# A minibinder against ribonuclease P protein

The target, the ribonuclease P protein component from Daejeonella sp.: MNSLKKEERLCNIKLIEKLYHSGSSFLVYPFRIIWHSSEAISEFPVQILISVPKKKFKRAVDRNLLKRRIREIYRTQKAENLFPFLNERSEKIVLGINYIGNEIAEYVSMEKKFNTAMLRLKKNISEQTCSKSL

The starting minibinder: NSEEALYIVVAIYGFLKNFMPDEEDEEEIKDFIEKIKGKSKKELRKAFKKLLKEYTGDDDIDDDDDQ

Co-folded model of the target and the binder:
């Protein structure tokens, strides 16, 4: 469950278009999070896309390092926190993790900021669902 | 049709804007958007897939409508 399966990766171009056209976003530096409620076709409650800008990180090794770190941080945090939250609510989301830092941050710093971003994500999901219930 | 093409243009704009938090970078995005306005849905989707491959490393992005 803490591995990142192919079915957890966001691969559908129309869902990606909808995510970036209409998704809700917020900033927890060095991450910008964008998300959208969706009926995912996978058994997992999240389909994720991890993006690192080529303009700021021209070397592939640097982009791959950042993507690998973000995947690992997400892999370890999803099972403990995000998945139980979503499964209890019978909710599925499409999630974009966009690295917007100007440099490669320290792993521990990225881990702390990512955890903050996931807490804020859960709060935003709760607020949106509560609004609809009224 | 032109509504679907516009939807994709807005999606590409949203994608690029997520990485460019300052106002100077926004002008670069707007210039790029002006260059791709008027392209067909197919051309825009192809361009977006290419952009996504560059940012994510994923080349298995697909279109459910073609299945």
């Amino acid at each position: 469950m803490n591995s990142l399966k192919k079915e957890e990766r966001l691969c559908n171009i129309k869902l990606i278009e909808k995510l970036y056209h209409s998704g809700s976003s917020f900033l927890v530096y060095p991450f910008r999070i964008i998300w959208h409620s969706s009926e995912a076709i996978s058994e997992f409650p999240v389909q994720i896309l991890i993006s690192v800008p080529k303009k700021k990180f021209k070397r592939a090794v640097d982009r791959n390092l950042l993507k690998r770190r973000i995947r690992e941080i997400y892999r370890t945090q999803k099972a403990e926190n995000l998945f139980p939250f979503l499964n209890e609510r019978s909710e599925k989301i499409v999630l974009g993790i966009n690295y917007i830092g100007n440099e490669i941050a320290e792993y521990v710093s990225m881990e702390k900021k990512f955890n903050t971003a996931m807490l804020r994500l859960k709060k935003n999901i709760s607020e949106q669902t509560c609004s609809k219930s009224l | 049709n032109s509504e679907e093409a516009l939807y994709i243009v807005v999606a590409i704009y949203g994608f690029l804007k997520n990485f460019m938090p300052d106002e100077e970078d926004e002008e670069e995005i707007k210039d790029f958007i002006e260059k791709i306005k008027g392209k067909s849905k197919k051309e825009l989707r192809k361009a977006f897939k290419k952009l996504l491959k560059e940012y994510t490393g994923d080349d298995d992005i697909d279109d459910d409508d073609d299945q």

The binder's first helix lay against the target's Glu17, Tyr20 and His21 and reached the strand bearing Ser51. Its third helix covered target Ile13 and Ile16, and its acidic tail ran past target Arg9 to Lys14. All structures and outcomes here were computed, and none was tested experimentally.

Each step mutated the baseline, the best binder so far, which changed only after a predicted gain.

## The first helix and the strand edge

Step 1 put lysine in place of Ile8 and Ala11, glutamate in place of Asp58 and asparagine in place of Asp63, for a large predicted loss. Ile8 and Ala11 had rested on the target's Glu17, where long, charged side chains may have fitted poorly. No reliable bound structure emerged to test that idea.

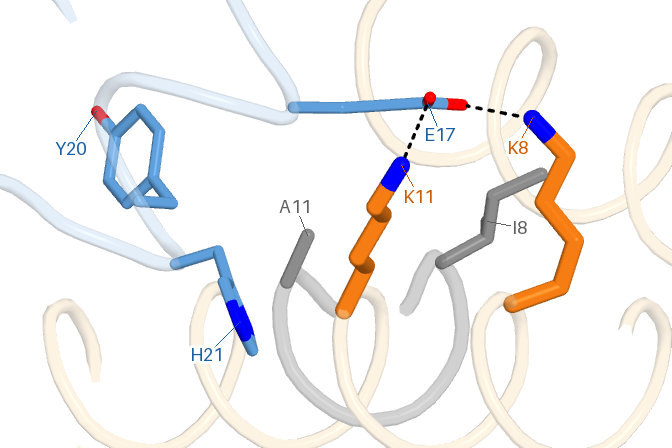
Lysines replacing Ile8 and Ala11 near target Glu17, Tyr20 and His21, with old side chains gray, new ones orange and target residues blue. In every panel, a dashed line is a polar contact in that particular model; the description keeps to bonds found in a majority of the models.

With leucine in place of Pro21 and valine in place of Tyr55, step 2 left predicted binding about level. Leu21 reached the target's Tyr29 and Ile100. Val55 traded target Pro53 for Ser51 but kept the backbone hydrogen bond to Val52, which needs no particular side chain.

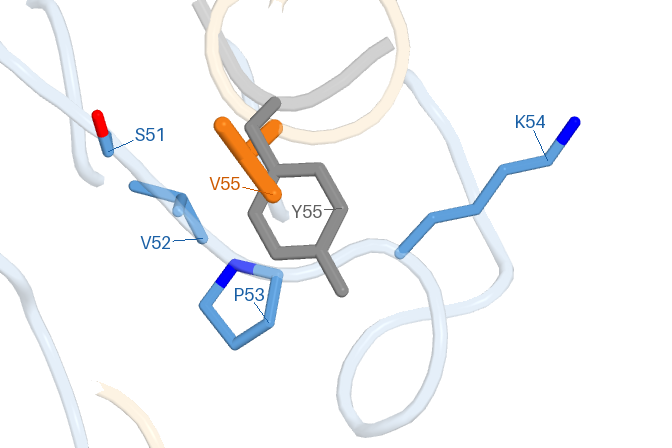
Valine replacing Tyr55, beside target Ser51, Val52 and Pro53.

Step 3, tyrosine in place of Asn18 and tryptophan in place of Ile61, also had little predicted effect. Tyr18 lost a hydrogen bond to the target's Arg32 but made one to Ser25 and touched Tyr20 and Ile34. Trp61 exchanged target Ile13 for Leu49.

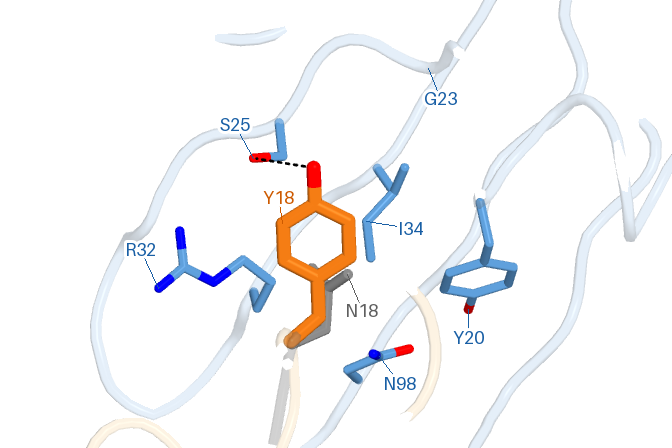
Tyrosine replacing Asn18, among target Tyr20, Ser25, Arg32 and Ile34.

Step 4 placed asparagine at Phe19, tyrosine at Arg45 and Ile61, and valine at Asp63; the modelled interaction hardly changed. Asn19 gave up the target's Pro53 but hydrogen-bonded to Ser51 and Asn98. Tyr45 replaced a salt bridge to target Glu17 with a hydrogen bond. The new polar contacts may have offset the losses.

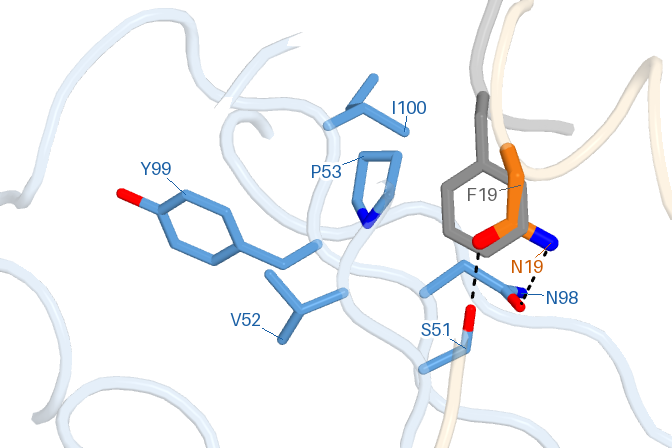
Asparagine replacing Phe19, near target Ser51, Pro53 and Asn98.

## The helical face and the tail

In step 5, glutamate in place of Phe15 and methionine in place of Asp62 were predicted to weaken binding greatly. The complex could not be modelled with confidence. Phe15 had lain against the target's Tyr20 and Ser51, where a charge would plausibly be costly to bury. Asp62 had bonded through its backbone, which methionine could in principle also do.

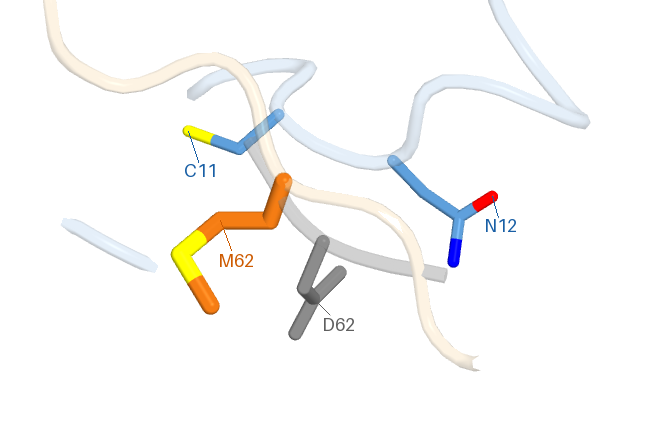
Methionine replacing Asp62, beside target Cys11 and Asn12.

Step 6 put threonine in place of Ala11, tyrosine in place of Phe15, methionine in place of Thr56 and tryptophan in place of Gly57. The predicted effect was strongly negative. New hydrogen bonds reached the target's Glu17, Ser51 and Ile50, yet binder Tyr7, Ile8 and Ile61 lost contacts with target Lys18, Glu17 and Ile16, respectively. The added bulk may have disturbed the fit.

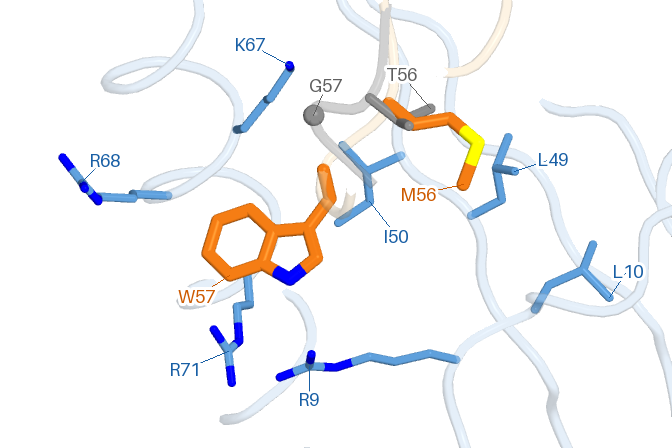
Methionine replacing Thr56 and tryptophan replacing Gly57, near target Leu49, Ile50 and Lys67.

Phenylalanine in place of Ile8 and asparagine in place of Asp58 brought a predicted loss in step 7. Phe8 still met the target's Glu17, but neighboring Tyr7 lost hold of target Glu17 and Lys18. Neutral Asn58 gave up the salt bridge to target Arg9. Either mutation could have been responsible.

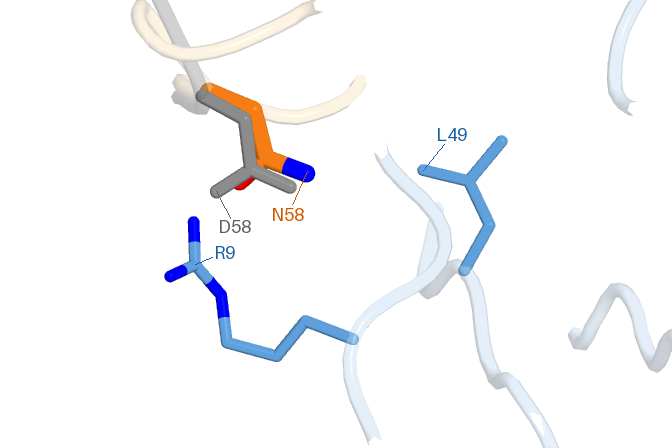
Asparagine replacing Asp58, near target Arg9 and Leu49.

Step 8 put arginine in place of Phe48 and serine in place of Asp60, and the modelled interaction became far weaker, with no dependable placement of the binder. Phe48 had covered the target's Ile13 and Ile16, a greasy patch presumably ill suited to arginine. Serine also removed the charge that had paired with target Arg9.

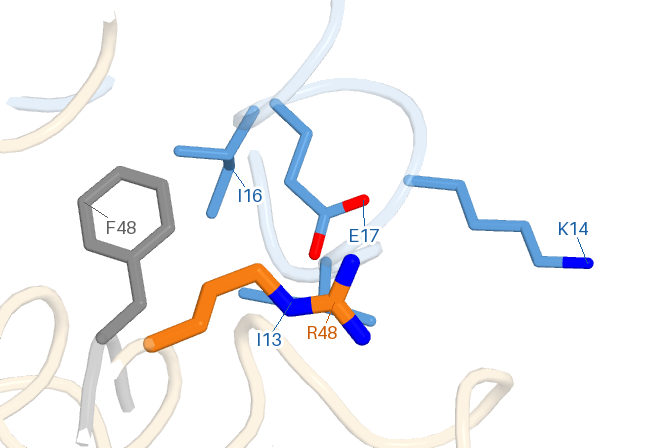
Arginine replacing Phe48 near target Ile13, Ile16 and Glu17, with the variant laid onto the earlier design's pose.

## Around the target's Pro53

Leucine in place of Phe19 and glutamate in place of Asp58, in step 9, were predicted to strengthen binding. Leu19 kept the target's Ser51, Pro53 and Asn98 and added Val52, perhaps because a branched side chain fitted more closely than a flat ring. Glu58 only grazed target Arg9 in this model. Both mutations entered the baseline.

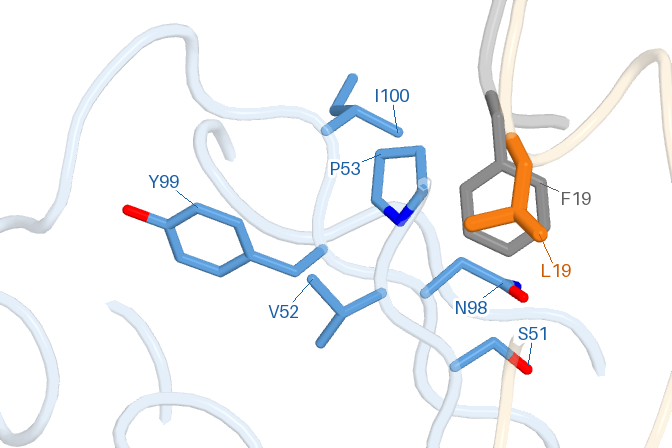
Leucine replacing Phe19, among target Ser51, Val52, Pro53 and Asn98.

For step 10, methionine in place of Phe15 and tyrosine in place of Asp22, the predicted effect was negative. Tyr22 lay against the target's Lys56 and bonded to the backbone of Ile100. Met15 still touched target Tyr20, but binder Tyr7, Ile8 and Leu19 lost contacts, suggesting a less well seated first helix.

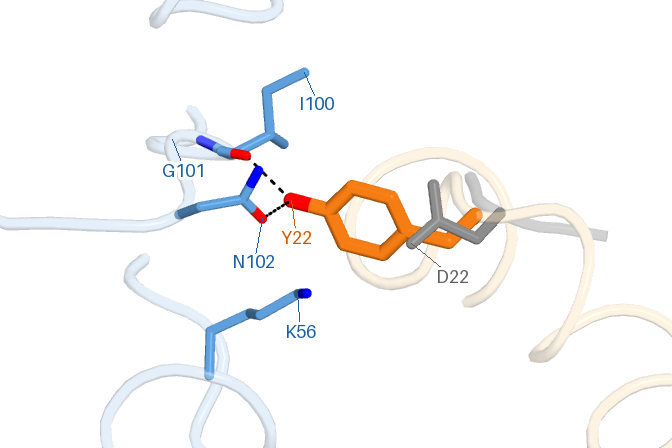
Tyrosine replacing Asp22, near target Lys56 and Ile100.

Step 11 put histidine in place of Tyr55 and glutamate in place of Asp62, giving a predicted gain. His55 retained the target's Val52 and Pro53, and also touched Lys54 and hydrogen-bonded to its backbone. Glu62 restored backbone bonds to target Cys11 and Ile13 that had become unsteady, while binder Asp65 paired with target Lys14. Both mutations were carried forward, their shares unresolved.

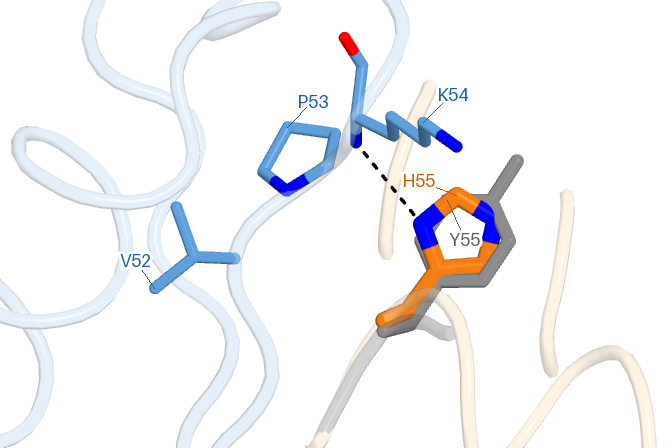
Histidine replacing Tyr55, beside target Val52, Pro53 and Lys54.

## The Cys11–Leu49 patch and the binder's loops

Arginine in place of Lys35 and phenylalanine in place of Ile61 made no appreciable predicted difference in step 12. Position 35 had no lasting target contact either way. Phe61 kept the target's Cys11 and Ile16 and swapped Ile13 for Leu49, apparently an even trade of hydrophobic partners.

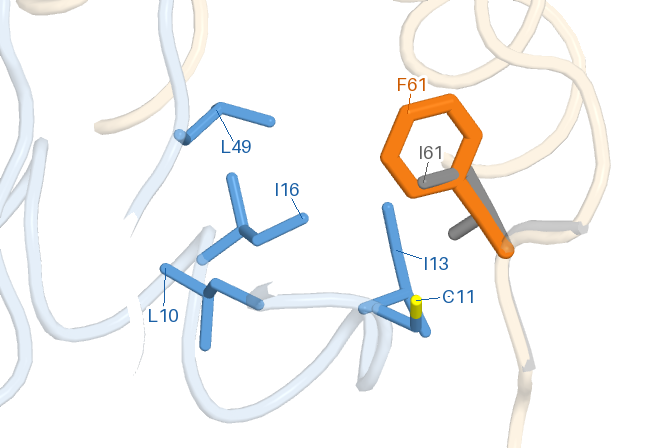
Phenylalanine replacing Ile61, among target Cys11, Ile13, Ile16 and Leu49.

Step 13 combined tyrosine in place of His55 with phenylalanine in place of Ile61, and predicted binding held steady. Tyr55 lost the target's Lys54 but kept the backbone bond to Val52. Histidine's extra contacts therefore seemed dispensable, at least alongside Phe61.

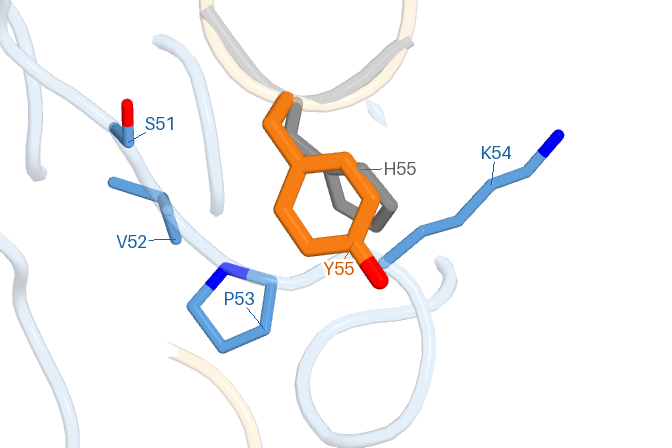
Tyrosine replacing His55, beside target Val52, Pro53 and Lys54.

Step 14, phenylalanine in place of both Glu58 and Ile61, was neutral in the prediction. Glu58, by now salt-bridged to the target's Arg9, gave way to a ring lying against that arginine. Binder Asp60 gained a salt bridge to the same residue, possibly compensating.

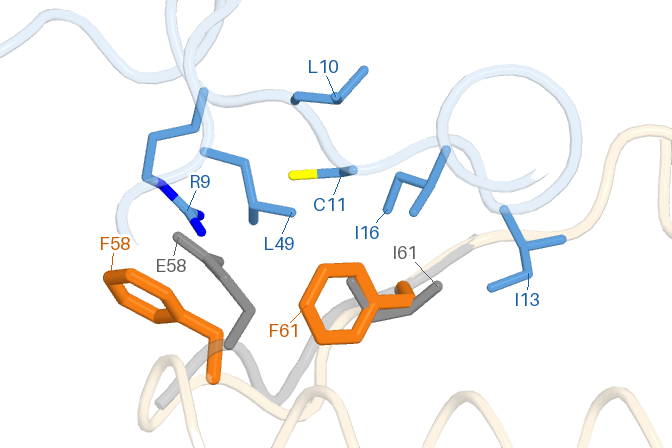
Phenylalanines replacing Glu58 and Ile61, near target Arg9, Cys11, Ile16 and Leu49.

In step 15, alanine in place of Asn18, tyrosine in place of Met20, phenylalanine in place of Ile61 and proline in place of Asp64 made the modelled interaction stronger. The binder's new Tyr20 lay against target Pro53 and Lys55 and hydrogen-bonded to the backbone of Lys54 and Lys55. Pro64 nestled against target Asn12 and Lys14, while Ala18 let go of target Arg32. Since steps containing Phe61 had been neutral, the gain probably involved the other mutations. All four joined the baseline.

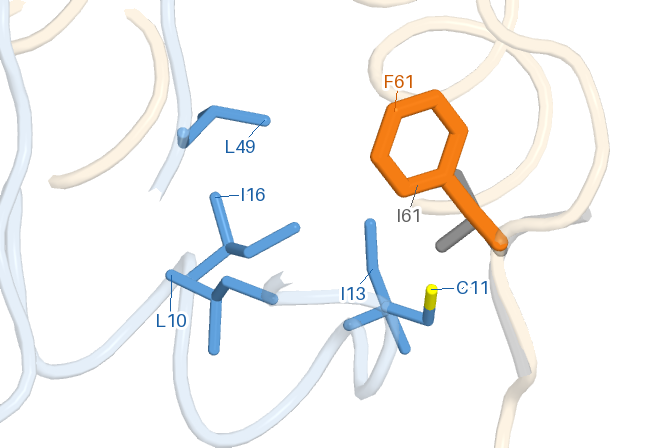
Phenylalanine replacing Ile61, with target Leu10, Cys11, Ile16 and Leu49.

## Along the first helix

Step 16 put methionine in place of Tyr7 and lysine in place of Glu27, with neither a predicted gain nor a loss. Met7 kept the target's His21 but dropped Glu17 and Lys18, suggesting those contacts were not essential. Position 27 stayed clear of the target.

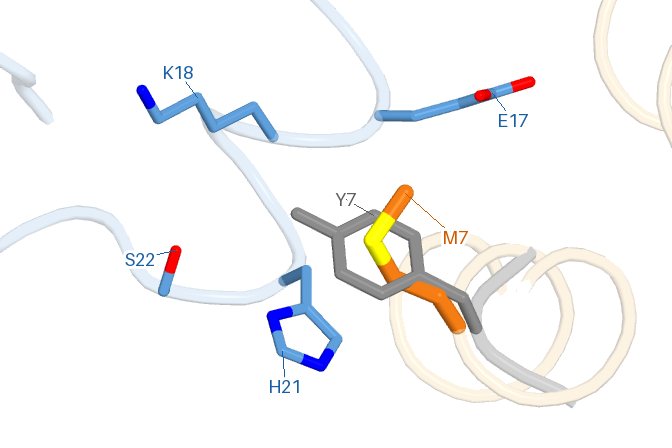
Methionine replacing Tyr7, near target Glu17, Lys18 and His21.

With valine in place of Leu19 and glutamine in place of Glu58, step 17 left the modelled interaction much as it was. The shorter Val19 touched only the target's Pro53. Gln58 replaced the salt bridge with hydrogen bonds to target Arg9 and the Leu10 backbone, which may have made up the difference.

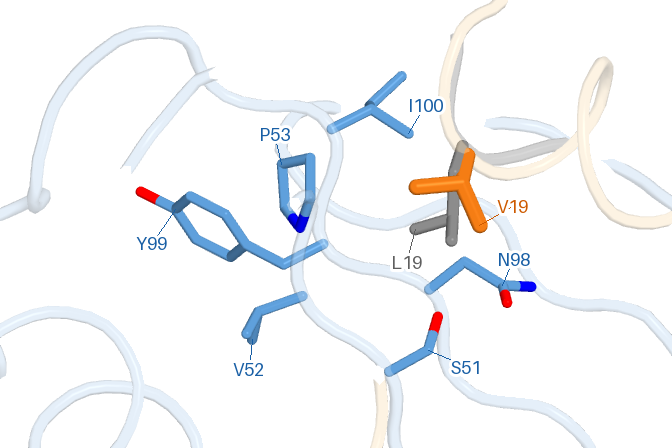
Valine replacing Leu19, near target Ser51, Val52, Pro53 and Asn98.

## What the site favors

The best design came from step 15 and included the mutations of steps 9 and 11. It was predicted to bind far more strongly than the starting binder, through a confidently modelled interface.

Its sequence: NSEEALYIVVAIYGFLKALYPDEEDEEEIKDFIEKIKGKSKKELRKAFKKLLKEHTGEDDFEDPDDQ

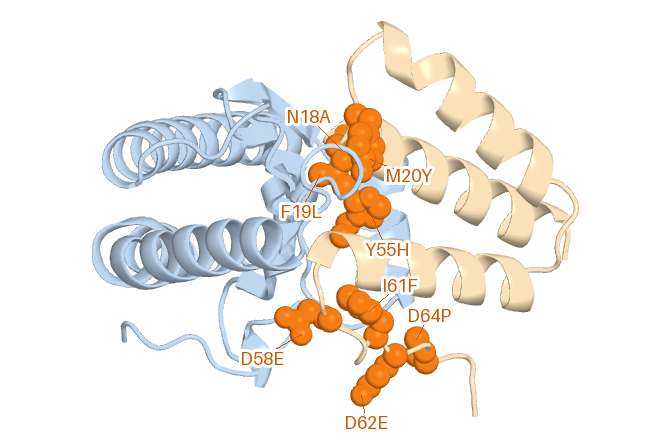
The whole final complex, target pale blue and binder pale orange, with side chains that differ from the start as orange spheres.

The predictions favored a hydrophobic center: binder Phe48, Leu52 and Phe61 around target Ile16, Phe15 against target Tyr20, and Ile8 and a small Ala11 against target Glu17. Position 61 accepted isoleucine or an aromatic ring. Leucine at 19 and tyrosine at 20, both beside target Pro53, arrived with predicted gains, as did proline at 64, though none was tested alone.

Backbone hydrogen bonds held binder position 55 to target Val52, position 56 to Lys67, and position 62 to Cys11 and Ile13. Around them, the favored design paired binder Asp25 and Glu28 with target Lys55, Glu58 and Asp60 with target Arg9, and Asp65 with target Lys14. Position 58 could do without its charge in some combinations.

The predictions argued against charge or added bulk at binder positions 8 and 11, replacing Phe15 or Phe48, and enlarging Thr56 and Gly57. Every step that did so was a predicted loss, although each also carried other mutations.